Substitutions in a helical minibinder against a Planctomycetia DUF4878 protein

The target was a DUF4878 domain-containing protein from Planctomycetia, or possibly one domain of it: MMRITVLCLLTAFLFGCGDKKSELPDMGGDDGRAVAELVEEMSDATSNTKKLNKLFANGSKPPELSKLKGCMFYIVGKPTVSGTSAEAKVKIDKGAQSSEKDWTFEKVGDKWKIKTAPL

The starting design was a 66-residue minibinder: QSKEELAKIARLFFAYLLKKIDEIIEELKKKAKNDEDEDEIQELQDALYSALNAFSRSIIRAIEAA

A model of the two together, with the target as the first chain:
């Protein structure tokens, strides 16, 4: 009962109150928000090559899915945006292990993409 | 309890849920007969990952704001 109820309540709560639209804190304007959203979308892409490839700039190589397996990504603080380039700290959780790495981003046309995502 | 401990416990719970989702998905993949089945399983996996990840970010943000 409790295990099933917990999962169901969490799912119902997300449906009723918090769609997949999360309210990000101030990220330094539209560019910062877009960069933060790329980090969040990486967690969704860890098992889907098509989603993963869409997040990365042309010519940038995404990490292999085998290295992404089990990872969850959280942005730390605000991205640093400079023109069409940006940098953000990303907390990487894999099971009980946690680390922080600097990711880089570039703006291509009107859209931000990941340039490097070290693990 | 400190916020850091609560956040750590929450992230361990999210890792457990992710592992359970992966186990369910792997069982479904063993039963897939064709590419349409695999596409449907991938869509389910994407939905479950998205839901877990949205939930986890909401909980961590709530803990940090408290």
């Amino acid at each position: 009962m409790m295990r099933i109820t917990v999962l169901c309540l969490l799912t119902a709560f997300l449906f009723g109150c918090g769609d997949k639209k999360s309210e990000l804190p101030d990220m330094g304007g539209d560019d910062g928000r877009a960069v933060a959203e790329l980090v969040e979308e990486m967690s969704d892409a860890t098992s889907n090559t098509k989603k993963l490839n869409k997040l990365f700039a042309n010519g940038s190589k995404p990490p292999e899915l085998s290295k992404l397996k089990g990872c969850m990504f959280y942005i730390v603080g605000k991205p640093t945006v400079s023109g069409t380039s940006a940098e953000a700290k990303v907390k990487i959780d894999k099971g009980a292990q946690s680390s922080e790495k600097d990711w880089t981003f570039e703006k291509v046309g009107d859209k931000w993409k990941i340039k490097t995502a070290p693990l | 309890q400190s916020k850091e401990e609560l956040a750590k416990i929450a992230r361990l719970f999210f890792a457990y849920l992710l592992k359970k989702i992966d186990e369910i998905i792997e069982e479904l993949k063993k039963k897939a007969k064709n590419d349409e089945d695999e596409d449907e399983i991938q869509e389910l996996q994407d939905a479950l990952y998205s839901a877990l990840n949205a939930f986890s970010r909401s909980i961590i943000r709530a803990i940090e704001a408290a």

The binder met the site with two helices. Helix 1 lay against target G70, M72 and Y74 and the strand and loop from target K91 to A96. Helix 2 followed a polar stretch from target E40 to K51 and also reached target M72, E23 and L24.

All structures were computed, and calculation rather than measurement decided whether a change strengthened, weakened or maintained binding. Each mutant was made from the best design so far, the incumbent, and compared with it. Residues not marked as the target's are the binder's.

The first mutant was Q45->L in helix 2, where the glutamine lay against target S47 and hydrogen-bonded to it. The calculation disfavored it. No reliable binding mode emerged. Leucine has a similar bulk but no polar tip, so it may have left the serine hydroxyl without a partner.

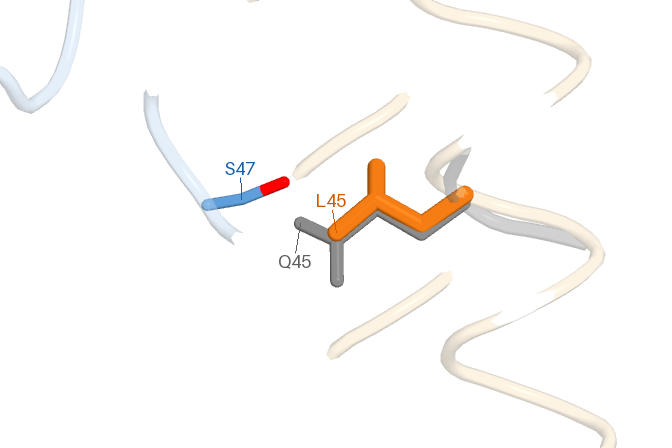
Q45->L beside target S47, laid onto the incumbent's pose, with the old side chain in gray, the new one in orange and the target in blue. Dashes in these pictures mark polar contacts in a single prediction; the discussion ignores those that don't recur across predictions.

I60->V shortened a helix 2 side chain that only grazed target Y74. This mutant was disfavored, and its placement on the target was uncertain. So faint a contact explains little, though valine's weaker preference for helices may have contributed.

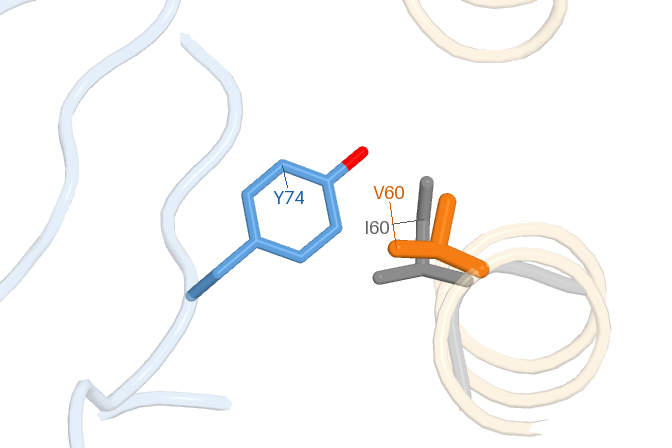
I60->V near target Y74, laid onto the incumbent's pose.

R11->F/L52->N changed both helices. R11 packed against target Y74 and K91, close to the lysine's like charge, and formed a salt bridge with target D93, while L52 rested on target M72. The pair was disfavored by the calculation, which found no dependable complex. One substitution removed a charge pair and the other put a polar amide at a nonpolar contact; either could have been responsible.

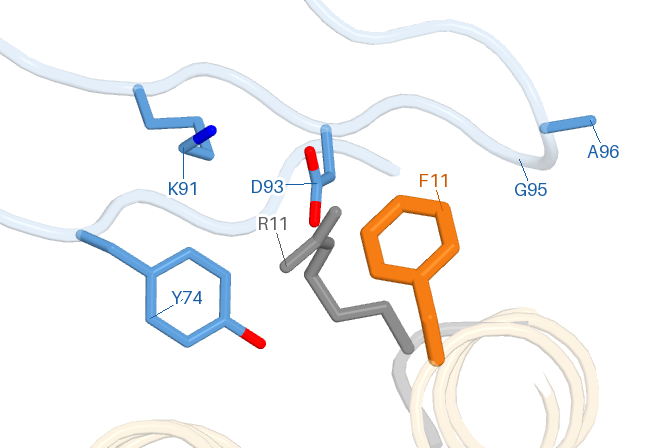
R11->F with target Y74, K91, D93, G95 and A96, laid onto the incumbent's pose.

S56->T added a methyl group to a helix 2 serine at the fringe of target M72 and Y74. The calculation disfavored the addition and could not place the binder with confidence. Branching so near the backbone may have crowded the spot or strained the helix, but the contacts did not settle this.

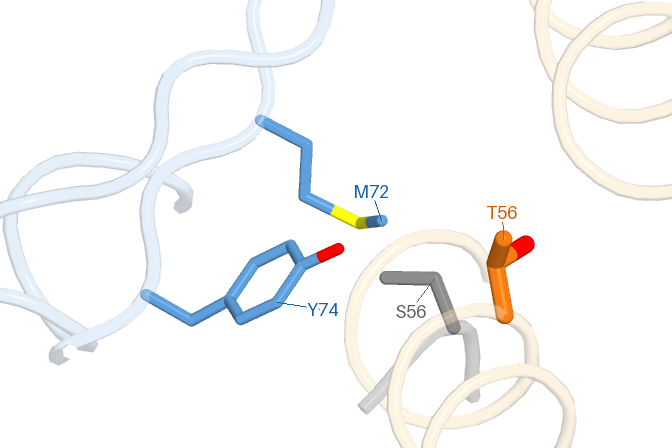
S56->T beside target M72 and Y74.

In helix 1, L18 packed against target G70 and M72, and the next mutant was L18->R. It was disfavored, with no trustworthy docked structure. A glycine and a methionine offer a surface for close packing but little compensation for a charge, which probably suited leucine better.

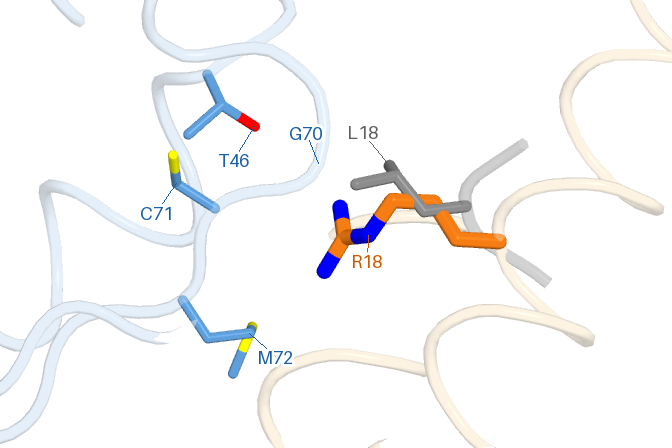
L18->R among target T46, G70, C71 and M72.

D46->W replaced a helix 2 aspartate that lay against target N48 and K51, with a hydrogen bond to the first and a salt bridge to the second. The calculation disfavored the tryptophan and left the binding mode unresolved. A bulky neutral ring cannot stand in for a carboxylate, and presumably fitted this polar patch poorly.

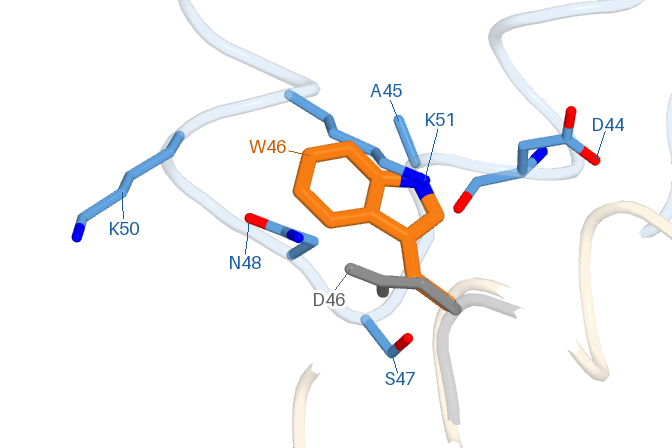
D46->W with target D44, S47, N48 and K51, laid onto the incumbent's pose.

L12->I exchanged one isomer for another where helix 1 packed on target A96. This too was disfavored, and no convincing pose was obtained. Since size and hydrophobicity were preserved, the likely cause was shape or isoleucine's lower helix propensity.

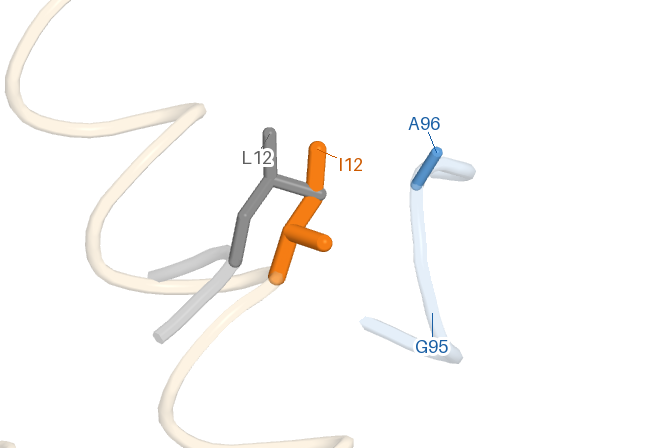
L12->I next to target G95 and A96.

Near the end of helix 2, R61 hydrogen-bonded to the backbone of target E23 and leaned on target L24. Its truncation, R61->A, was disfavored by the calculation. The complex became poorly defined, perhaps because alanine could neither reach that loop nor donate a side-chain hydrogen bond.

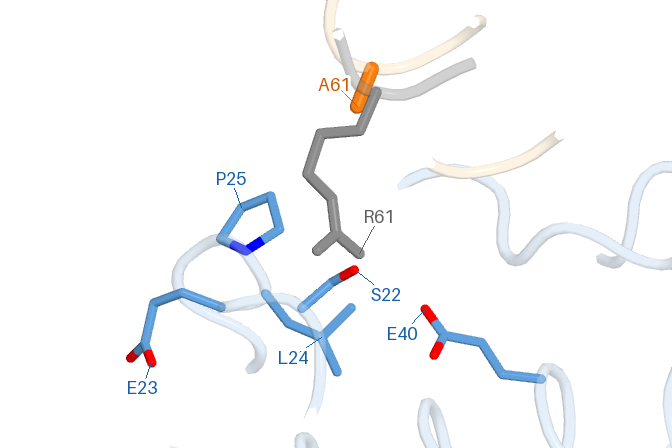
R61->A with target S22, E23, L24, P25 and E40.

Q45->T put a short polar residue in place of the glutamine bonded to target S47. The calculation disfavored it, again without a reliable pose. Together with the leucine mutant, this suggested that neither bulk nor polarity alone was enough, and that the long amide side chain mattered.

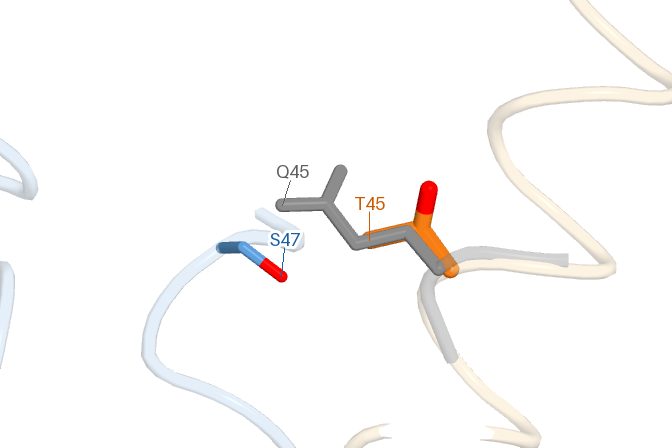
Q45->T beside target S47, laid onto the incumbent's pose.

I24->T/Y49->I combined a helix 1 position that had no persistent target contact with a helix 2 tyrosine that packed on target S47. The pair was favored by the calculation and became the incumbent. T24 remained off the interface, and I49 lightly brushed target S43, D44, T46 and S47. The binder shifted, bringing D22 against target K69, E26 into a salt bridge with that lysine and R61 into a hydrogen bond with target S22, while D46 lost its salt bridge to target K51. Removing the large ring may have let the helices settle differently, but neither substitution was tested alone.

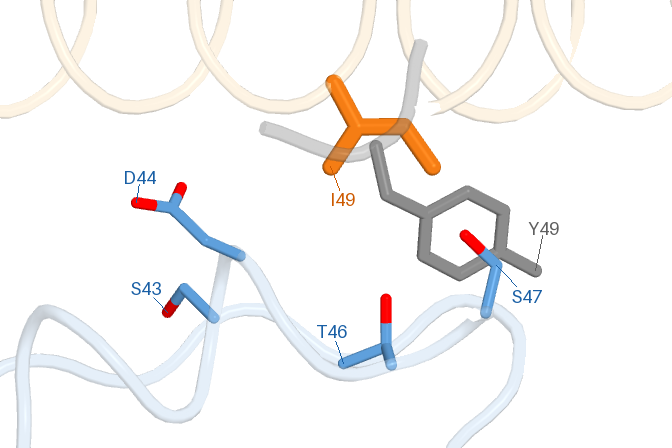
Y49->I with target S43, D44, T46 and S47.

In this incumbent, D22 lay against target K69 and A51 against F15 of the target's hydrophobic N-terminal segment. The mutant D22->F/A51->E was strongly disfavored. No credible complex was modelled. It took an acid away from a lysine and placed another beside an aromatic ring; both are plausible costs, and they could not be separated.

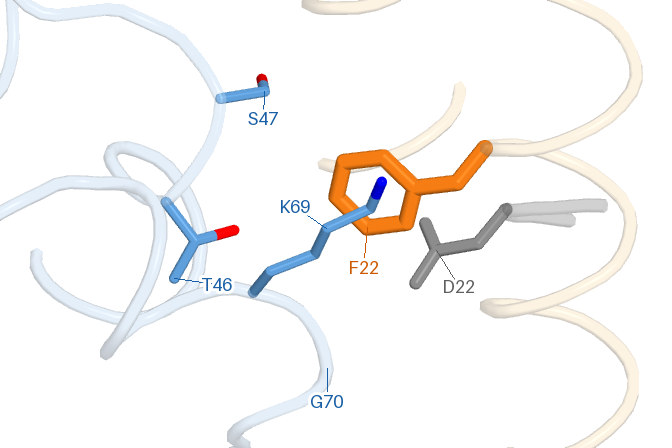
D22->F with target T46, S47, K69 and G70.

Q45->E kept the shape of the glutamine, which still packed on target S47, but made it acidic. The calculation disfavored it. E45 stayed against the serine, while the pose moved, F55 gained contact with target F13 and R61 lost its hydrogen bond to target S22. With leucine and threonine also losing, the position seemed to prefer a side chain that was long, polar and neutral, though the local contacts did not show why the charge hurt.

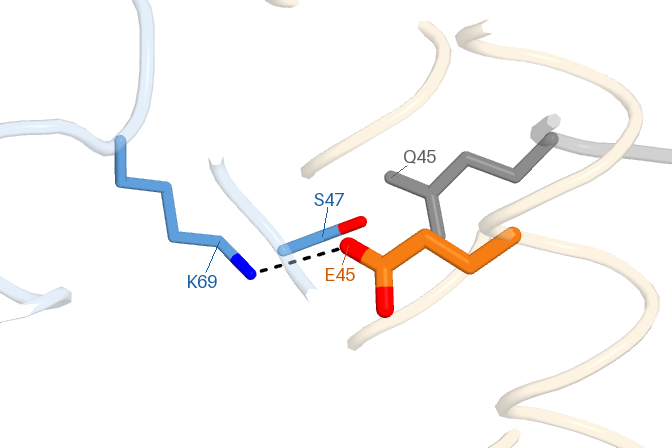
Q45->E with target S47 and K69.

L18->H placed an imidazole where leucine packed on target G70 and M72. The result was heavily disfavored, with no secure placement of the binder. As with arginine, a polar side chain was probably a poor substitute at this close, largely nonpolar contact.

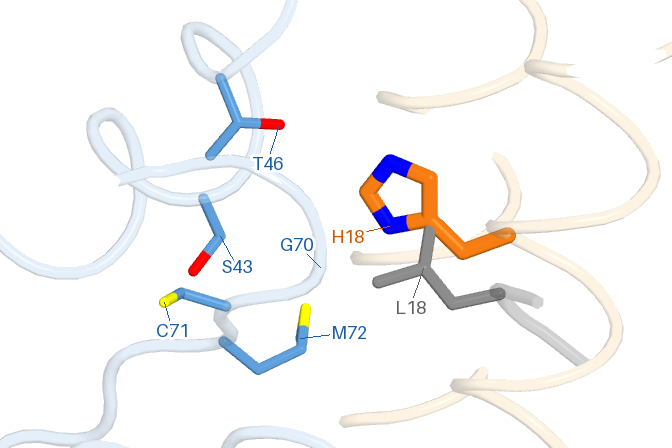
L18->H among target S43, T46, G70, C71 and M72.

L48->F enlarged a helix 2 residue that only skimmed target T11. It was disfavored by the calculation. The ring did pack on the threonine, but R61 lost its hydrogen bond to target S22. The extra bulk may have disturbed the fit elsewhere; a fuller local contact did not make a better design.

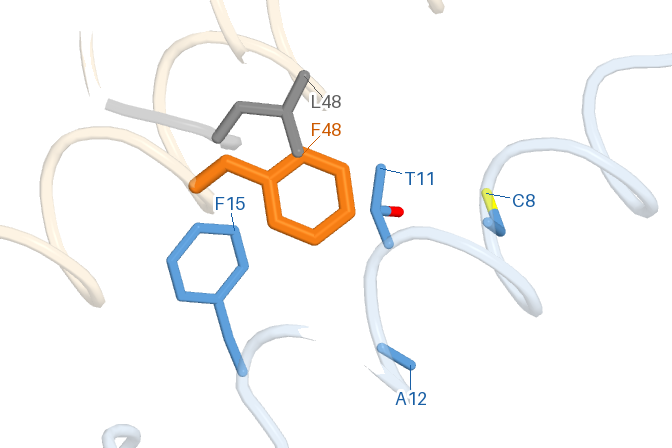
L48->F with target C8, T11, A12 and F15.

S50->K lengthened a helix 2 side chain that made only marginal contact with target D44. The calculation strongly favored it, and it became the incumbent. K50 packed on the aspartate, and in the shifted pose so did I49, while Q42 met target N48 and D46 regained its salt bridge to target K51. R11 left target Y74, D22 left target K69, and R61 lost its bond to target S22. A long, positive side chain beside an acid probably helped seat helix 2, although no salt bridge was seen for K50 itself.

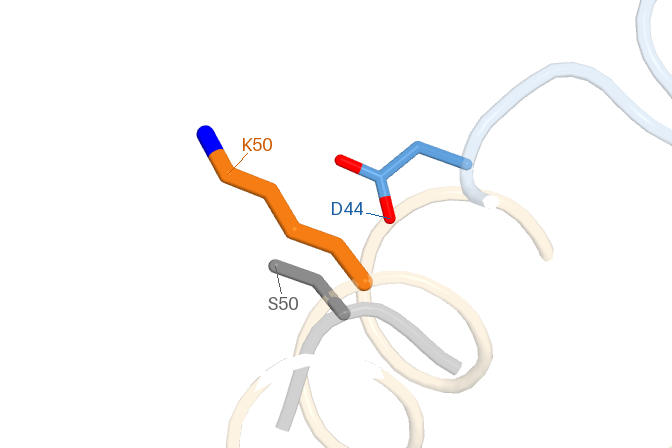
S50->K beside target D44.

L18->H/R57->M altered a leucine that now packed on target G70 and a helix 2 arginine that lay against target E40 and Y74, forming a salt bridge with the glutamate. The pair was disfavored by a wide margin and gave no dependable pose. Methionine could not keep the salt bridge, but L18->H had already done very badly alone in the previous incumbent, so the cost of R57->M remained unknown.

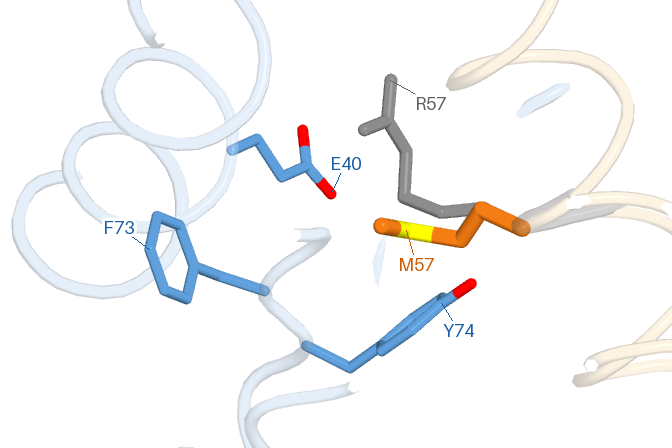
R57->M with target E40, F73 and Y74, laid onto the incumbent's pose.

L48->Q introduced an amide at a position that had no lasting target contact in this incumbent. The calculation strongly disfavored it. Q48 made no steady contact either, yet N53 lost its hydrogen bond to target S43, S56 lost one to target Y74, and R57 slipped off that tyrosine as R11 returned to it. The effect looked indirect. Leucine may have supported the packing around helix 2 in a way that neither polar glutamine nor bulkier phenylalanine could.

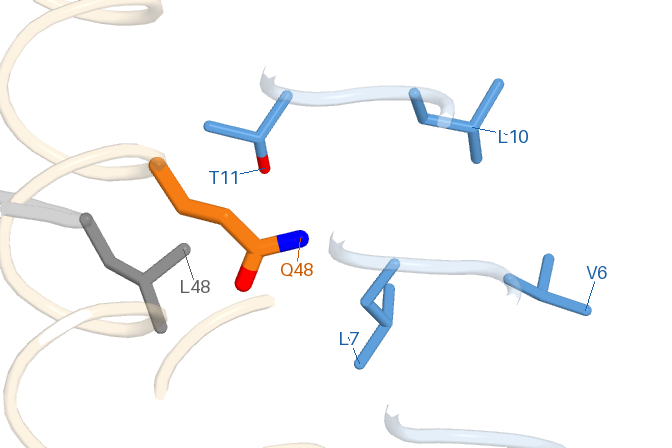
L48->Q with target V6, L7, L10 and T11.

A7->L enlarged a residue early in helix 1 that had no regular contact with the target. It was favored by the calculation and carried forward. L7 also stayed clear of the target, but the pose shifted. R11 gave up its salt bridge with target D93, hydrogen-bonded to the backbone of target A96 and packed on target S98. I60 settled on target Y74, and R61 lost a salt bridge with target E40. Altered packing within the binder is a possible cause, since no direct contact accounted for the gain.

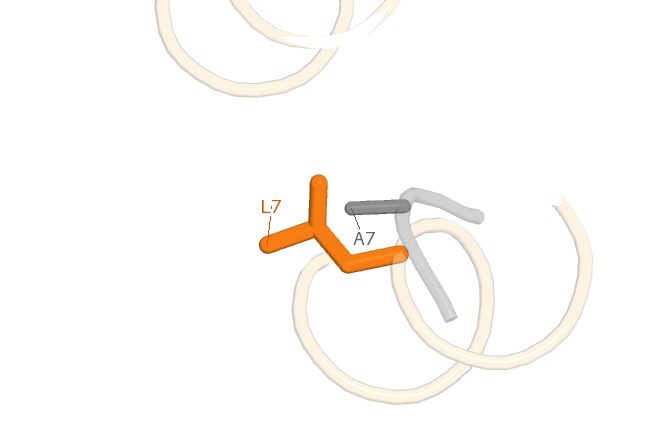
A7->L, with no target residue near enough to be drawn.

The best design overall carried A7->L/I24->T/Y49->I/S50->K: QSKEELLKIARLFFAYLLKKIDETIEELKKKAKNDEDEDEIQELQDALIKALNAFSRSIIRAIEAA

The calculation strongly favored it over the start and predicted its interface with confidence.

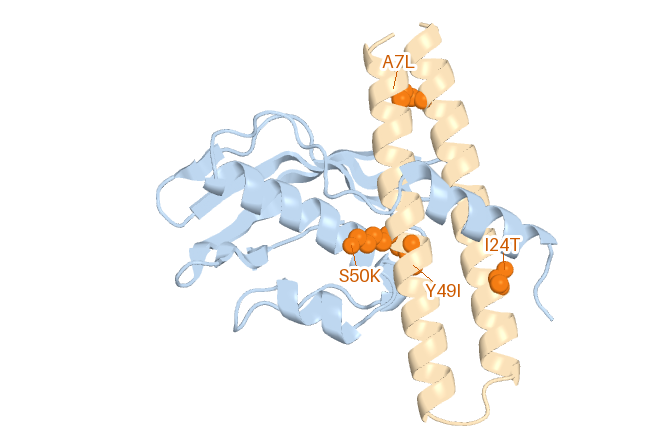
The final complex, with the target in pale blue, the binder in pale orange and the side chains that differ from the start as orange spheres.

The predictions favored a helix 2 that matched the target's polar stretch. The clearest single gain came from lysine at position 50, beside target D44. Glutamine was preferred at 45 for target S47, aspartate at 46 for target N48 and K51, and arginine at 61 for the backbone of target E23. In the final model, Q42 also bonded to the backbone of target S47, N53 to target S43 and D44, and R57 paired with target E40, though none of these was varied alone. Isoleucine at 49 was favored only in company with threonine at 24.

Elsewhere the predictions favored closely fitted, mostly nonpolar side chains: leucine at 18 on target G70, leucine at 12 on target A96, and isoleucine at 60 with a small serine at 56 on target Y74. F14 and L52 covered target M72, and R11 lay along target D93, A96 and S98. L17, L48, A51, L52 and F55 met the target's hydrophobic N-terminal helix at its L9, L10, F13 and C17, though these contacts varied between models. Away from the interface, leucine was preferred to alanine at 7.

The changes to avoid, as far as the predictions went, were polar or charged residues at 18, an amide or an aromatic ring at 48, a bulky ring at 46, truncation at 61, and leucine, threonine or glutamate at 45. Even the conservative exchanges for β-branched residues at 12 and 56, and the shortening at 60, were disfavored.